# Substitutions in a minibinder against GatB/Yqey

Target, GatB/Yqey from Lentisphaera (possibly one domain of the protein): MKTRLMNDFKESMKNKDATKKAVVTEIRGAIKNKEINEKIEASDAQITAIIQKIQKEMHESLDAFKKAGNAEQVAELKARLEIVATYLPKEMDEEEMKSIIEQVVNDLEDKSMKNMGRTIASVKSQVEGAGYLVNGGKLSGLVKAALS

Starting binder, 94 residues: SAEAQEANLERLIERLRRFFEANPGASPADLLGEAFRRLLRLARTDQDREALGEIMAKRYERKRDEFRSPDQVLDYLRSFLRLMGLVPYFREVQ

Backbone model:
Amino acid sequence: MKTRLMNDFKESMKNKDATKKAVVTEIRGAIKNKEINEKIEASDAQITAIIQKIQKEMHESLDAFKKAGNAEQVAELKARLEIVATYLPKEMDEEEMKSIIEQVVNDLEDKSMKNMGRTIASVKSQVEGAGYLVNGGKLSGLVKAALS
Amino acid sequence: SAEAQEANLERLIERLRRFFEANPGASPADLLGEAFRRLLRLARTDQDREALGEIMAKRYERKRDEFRSPDQVLDYLRSFLRLMGLVPYFREVQ
């Protein structure tokens, strides 16, 4: 991941792609700050978590400018969000995630809501272990439905 | 232009750096809060100030305890303004 970000930074400078340069620069900066502060080399999983946090924060800003009616800023943030998404794994298909949820739920002794947190953690671990991104809201909703 | 936006970004950050240097006993959380208030006073329109205020309130609650130094706060503020494309929404500083 870090090598890809460095190559994309160089390419964005050659192509004068200011939007991609801004996104890649800030992702690389966030990784560097984490590595310096924690005295570590960030893993691909840790880099993914950093990028997901950036994406969440950008969506919050997008919503605020939508509410304010600032169409130019909304369009600019959407373009940046499209680039950020290219550095994240794909989200697992809902049907595949339902299948994993069903398997985890079928192994429970007690299929009640008291196991919701354990079920979410188990499913999340399997989805991420398969190399997919987890949508926390979808996962929670599907697990709740399966345990109801 | 992109060059003009970067120049204004660096002027904004330099003003915040001078403020941080003048307040060596202030916590990183207090510096972040005051930096947001100073940036909000520079918003070009009331509509933009309202949107920026909402964003900054949420970011303060999430970020206030994440920083260990004034330099980390400044690095975050530069990243925040650049990534979100916010520099054009502030009046230029002298």

The site is mostly helical. One stretch of the target supplies V23, E26, N33 and N37. A second carries the charged K53, E57, E60 and K67 alongside the nonpolar M58, A64 and F65, and is followed by N70, Q73, L77 and R80. The binder meets this surface with helices 3 and 4 and nearby loops.

All structures and outcomes here are computed, not measured. Each variant is built on and compared with the parent, meaning the best design so far, and every substitution is in the binder.

## 1. L52A+R59K

How is L52A+R59K expected to bind relative to the starting design?

Prediction: Binding is likely impaired. In the parent, R59 on helix 3 lies against target E57 and hydrogen bonds to its backbone and to target S61, while binder L52 only grazes target F65. The variant has no reliable modelled pose. Lysine may fail to reproduce arginine's spread of hydrogen bonds, or alanine may remove useful nonpolar bulk, but the effects cannot be separated. The starting design remains the parent.

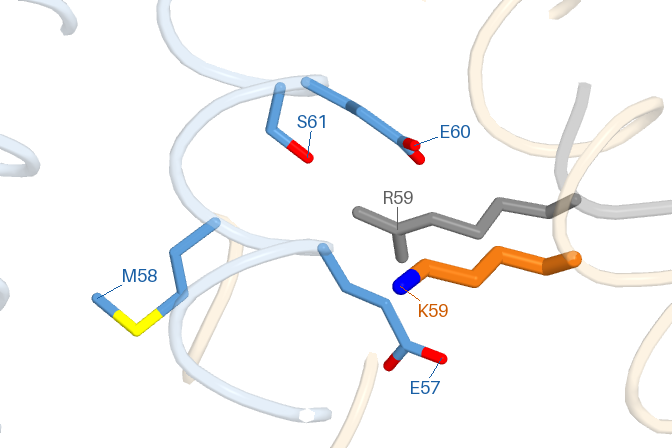
R59K near target E57, M58, E60 and S61, with the old side chain in gray, the new one in orange and target residues in blue. Only one of the repeated predictions is pictured each time, with dashes for its possible hydrogen bonds; a bond that most other predictions lack is treated as absent in the text.

## 2. A51F

What verdict would you give A51F for binding the target?

Prediction: Neutral; expected binding is flat. A51 on helix 3 sits against target A64 and F65. Phenylalanine keeps these contacts and reaches target A68, while binder Y89 loses its hydrogen bond to target Q73. This nonpolar patch seems to accept a large hydrophobic side chain without any net reward. The parent keeps alanine.

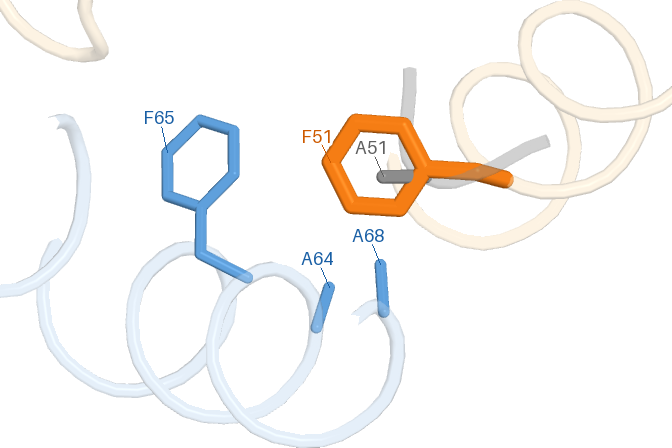
A51F with target A64, F65 and A68.

## 3. L83R

Does the L83R variant show enhanced affinity over the parent?

Prediction: No, predicted affinity is diminished. L83 on helix 4 rests against target V23, E26 and M58, and its backbone hydrogen bonds to target R80. The variant cannot be placed with confidence. Although arginine could in principle pair with target E26, a long, charged side chain probably fits poorly in a partly nonpolar spot near another arginine. The substitution is dropped.

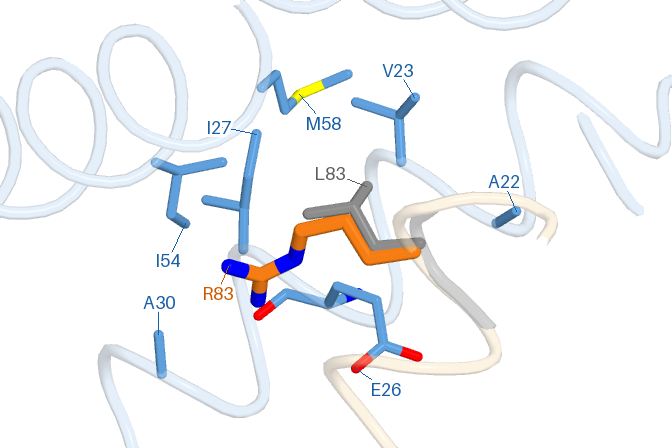
L83R, laid onto the parent's pose, among target A22, V23, E26, I54 and M58.

## 4. D75L

What is D75L likely to do to binding?

Prediction: Likely nothing. D75 on helix 4 has no consistent contact with the target, and leucine only brushes target N33. Elsewhere, binder M84 gains contact with target L77, without evident benefit. Position 75 appears too peripheral for the loss of its charge to matter, and the parent is unchanged.

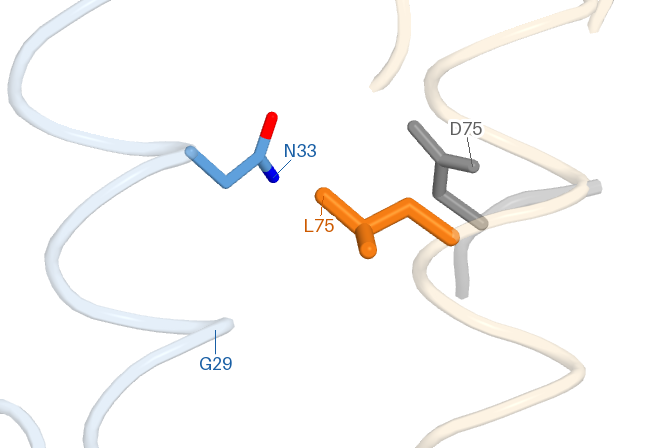
D75L with target G29 and N33.

## 5. A51E

Does A51E favour or disfavour binding to the target?

Prediction: It is expected to disfavour binding. The parent's alanine faces target A64 and F65, and no dependable pose emerges with glutamate. Since the larger phenylalanine is tolerated, size alone is an unlikely cause. More plausibly, a carboxylate gives up water against this nonpolar patch and finds no partner in return. Alanine stays.

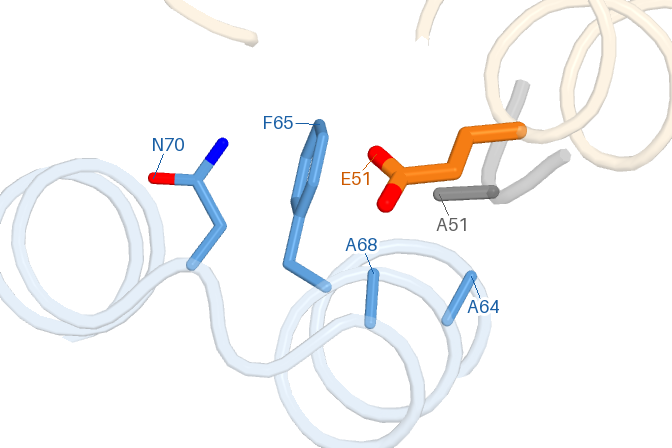
A51E with target A64, F65, A68 and N70.

## 6. E54Q+E66K

What is the expected binding outcome of E54Q+E66K relative to the parent?

Prediction: Binding is likely impaired. In the parent, E54 on helix 3 forms a salt bridge with target K67, and E66 in the following loop forms one with target K53. The variant neutralises the first acid and reverses the charge of the second, and its pose is uncertain. Repulsion between binder K66 and target K53 is a reasonable guess, though neither substitution is tested alone. Neither is kept.

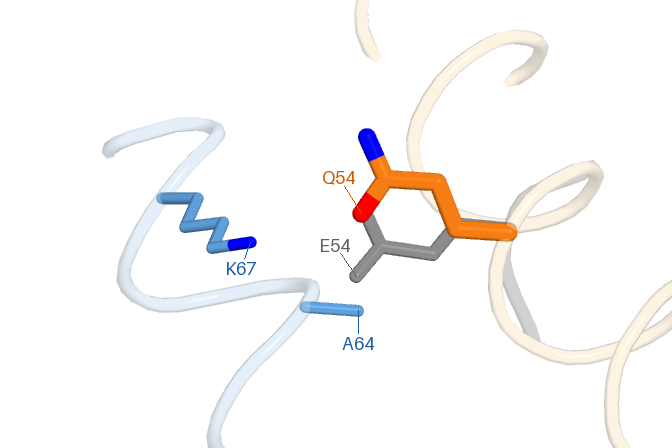
E54Q with target A64 and K67.

## 7. E54M

What verdict does E54M earn for binding?

Prediction: Neutral; modelled binding holds level. Methionine gives up the salt bridge to target K67 and makes only glancing contact with target A64. That bridge therefore seems dispensable, as salt bridges exposed to water often are. This shifts suspicion in the previous variant towards E66K, without proving the case. The parent retains E54.

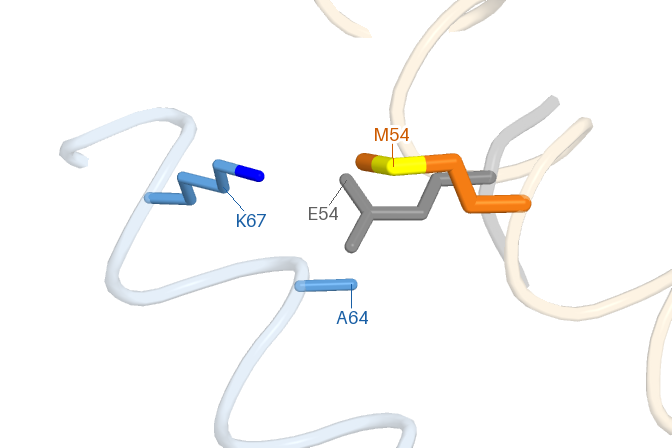
E54M with target A64 and K67.

## 8. L52A+Q72L

Does L52A+Q72L show enhanced affinity over the parent?

Prediction: No, computed affinity is diminished. In the parent, Q72 on helix 4 hydrogen bonds to target N37, which a leucine side chain cannot do, and L52 lightly touches target F65. No trustworthy pose is found for the variant. The missing hydrogen bond may matter, but L52A also appears in the impaired first variant and could contribute to both results. Both substitutions are discarded.

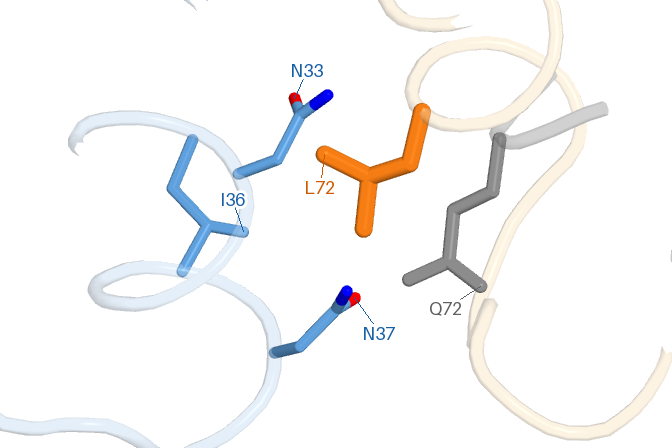
Q72L with target N33, I36 and N37.

## 9. A51R+L83Y

What is A51R+L83Y likely to do to binding?

Prediction: Likely diminish it greatly. The parent sets A51 against target A64 and F65, and L83 against target V23, E26 and M58. The variant's placement is too uncertain to show new contacts. Arginine brings charge to a nonpolar patch and tyrosine may crowd the surroundings of position 83, so either or both could be responsible. The parent stands.

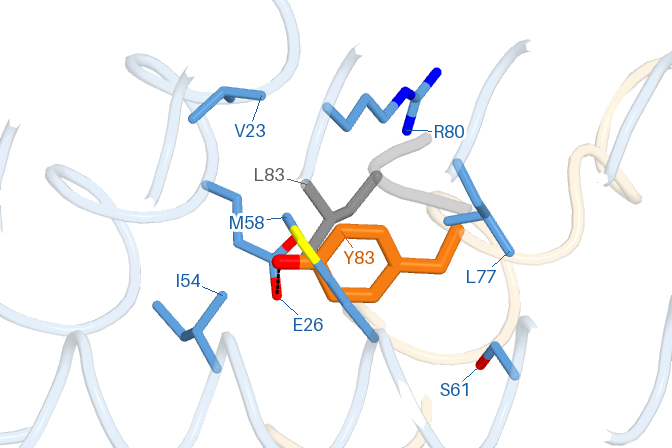
L83Y with target V23, E26, I54, M58, S61, L77 and R80.

## 10. D75E

Would D75E favour or disfavour binding?

Prediction: It is expected to do neither. Glutamate keeps the charge and adds a methylene group, just enough to skim target N33, where aspartate makes no steady contact. With leucine also neutral here, position 75 seems to contribute little. The substitution is not carried forward.

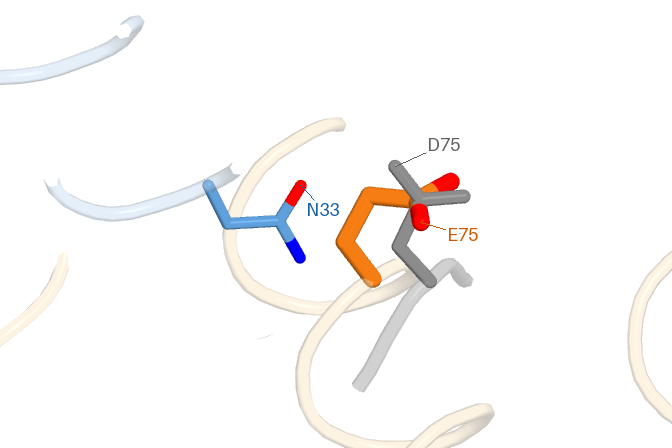
D75E with target N33.

## 11. L83A

How is L83A expected to bind relative to the parent?

Prediction: Binding is likely improved. Alanine still touches target E26, but leucine's contacts with target V23 and M58 disappear, as does the backbone hydrogen bond to target R80. These losses do not explain the gain. One possibility, consistent with the poorer arginine and tyrosine variants, is that a small side chain lets helix 4 settle more comfortably. The L83A variant becomes the parent.

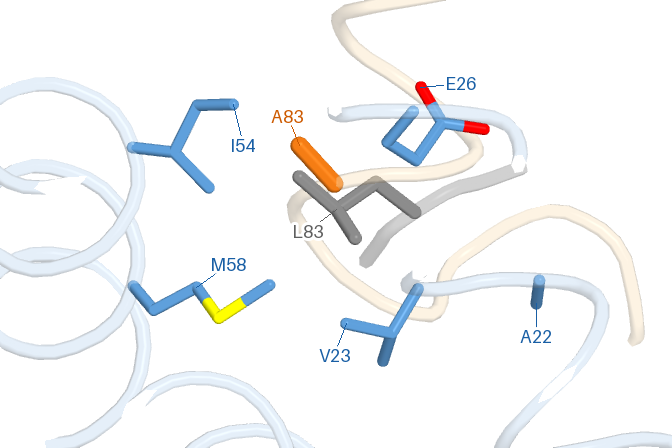
L83A with target A22, V23, E26, I54 and M58.

## 12. M84W

What verdict would you give M84W for binding?

Prediction: Strongly favourable; predicted binding goes up by a large margin. M84 on helix 4 contacts target M58. Tryptophan spreads across target E26, I54, E57, M58 and L77, and hydrogen bonds to target S61. Its broad ring probably fills a partly hydrophobic hollow while offering a polar NH group. Whether it needs the room left by L83A is untested.

Elsewhere, binder S79 regains a hydrogen bond to target E26, binder Y89 meets target E72, and binder K63 no longer sits near the like-charged target K53. Hydrogen bonds from binder R59 to the target E57 backbone and from binder Q72 to target N37 are lost. The new parent carries L83A+M84W.

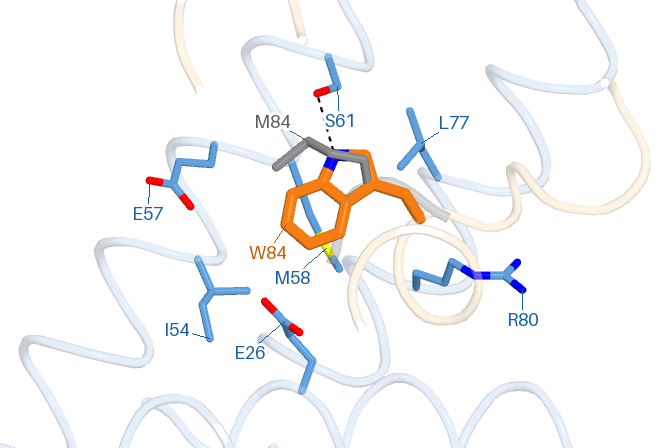
M84W with target E26, I54, E57, M58, S61, L77 and R80.

## 13. A51S

Does the A51S variant show enhanced affinity over this parent?

Prediction: No, predicted affinity is sharply diminished. Serine keeps alanine's contact with target F65 but loses target A64. Binder Y89 leaves target E72, and binder R62 approaches the like-charged target K56. Meanwhile, binder Q47 gains a hydrogen bond to the target A68 backbone, and binder E54 meets target A64.

These mixed shifts hardly account for so large a drop. Taken with the other variants at position 51, the result suggests that even a small polar group is costly against this patch. The parent keeps A51.

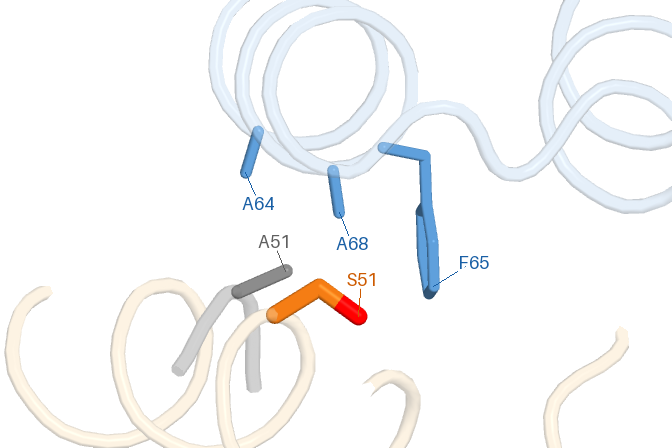
A51S with target A64, F65 and A68.

## 14. R59Q+S79R

What is R59Q+S79R likely to do to binding?

Prediction: Likely enhance it. In this parent, R59 forms salt bridges with target E26 and E57, and S79 on helix 4 hydrogen bonds to target E26. In the variant, Q59 hydrogen bonds to target E57, while R79 lies along target T25, E26 and G29, forming a salt bridge with E26 and a hydrogen bond to its backbone.

Binder K63 also pairs with target E57, and binder R68 and Q72 engage target N37. In exchange, binder R62 loses a salt bridge to target E57, and binder Q47 and W84 lose contact with target A68 and E26, respectively. The target's acids may be better served by this arrangement of positive charges, but neither substitution can take the credit alone. Both join the parent.

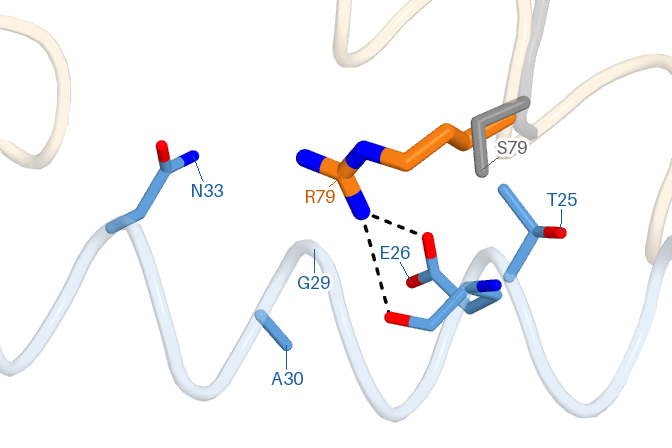
S79R with target T25, E26, G29, A30 and N33.

## 15. D48L+R62Y

Does D48L+R62Y favour or disfavour binding?

Prediction: It is expected to do neither. On helix 3, D48L trades a hydrogen bond to target N70 for packing against target Q73. R62Y keeps contact with target E57 and replaces a salt bridge to target E60 with packing and a hydrogen bond. Binder Q47 gains hydrogen bonds to target N70 and the A68 backbone, while binder Y89 loses its bond to target Q73. The exchanges seem to cancel, and the parent is retained.

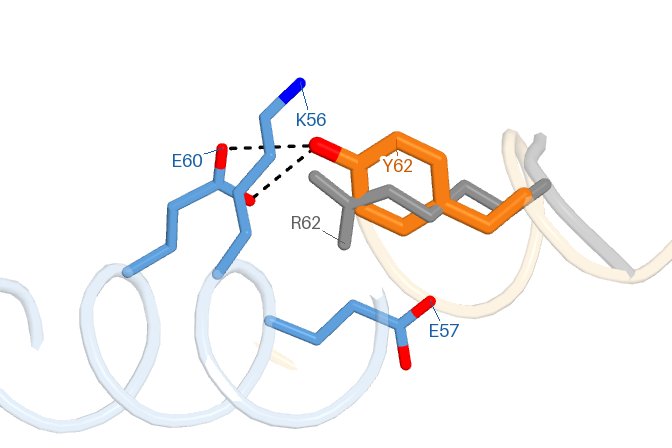
R62Y with target K56, E57 and E60.

## The best design and what the target wants

The best design carries R59Q+S79R+L83A+M84W. Its interface is confidently modelled, and it is predicted to bind far better than the starting design.

Final binder: SAEAQEANLERLIERLRRFFEANPGASPADLLGEAFRRLLRLARTDQDREALGEIMAKQYERKRDEFRSPDQVLDYLRRFLRAWGLVPYFREVQ

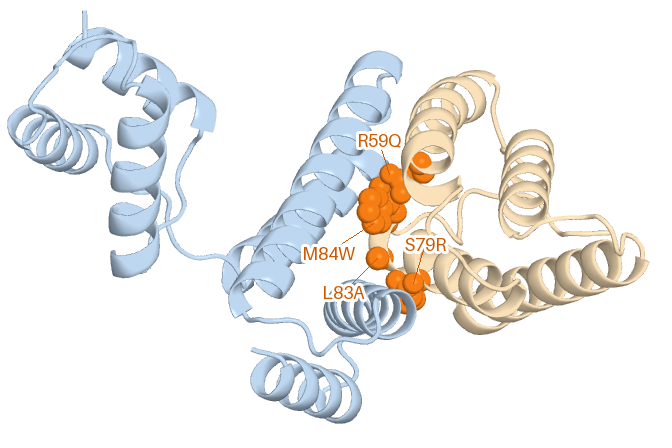
The final complex, with the target in pale blue, the binder in pale orange and the side chains that differ from the start as orange spheres.

On binder helix 4, the predictions favour a small residue at 83 beside tryptophan at 84, which covers target E57, M58 and L77 and hydrogen bonds to S61. They also favour arginine at 79, facing target E26, together with glutamine at 59 on helix 3, facing target E57.

Along helix 3, they favour a nonpolar side chain at 51, where alanine suffices. With binder L52, I55 and the loop residue L86, it covers the target patch around A64 and F65. Polar contacts extend the interface, including binder K63 with target E57 and binder Q72 with target N37, though their individual worth is untested. Binder positions 54 and 75 tolerate some change, as do 48 and 62 when changed together.

The predictions argue against polar or charged residues at binder position 51 and bulky ones at 83, with arginine the clearest case. L52A, R59K, E54Q, E66K and Q72L also call for caution, although each appears only in a pair whose predicted loss cannot be assigned to one substitution.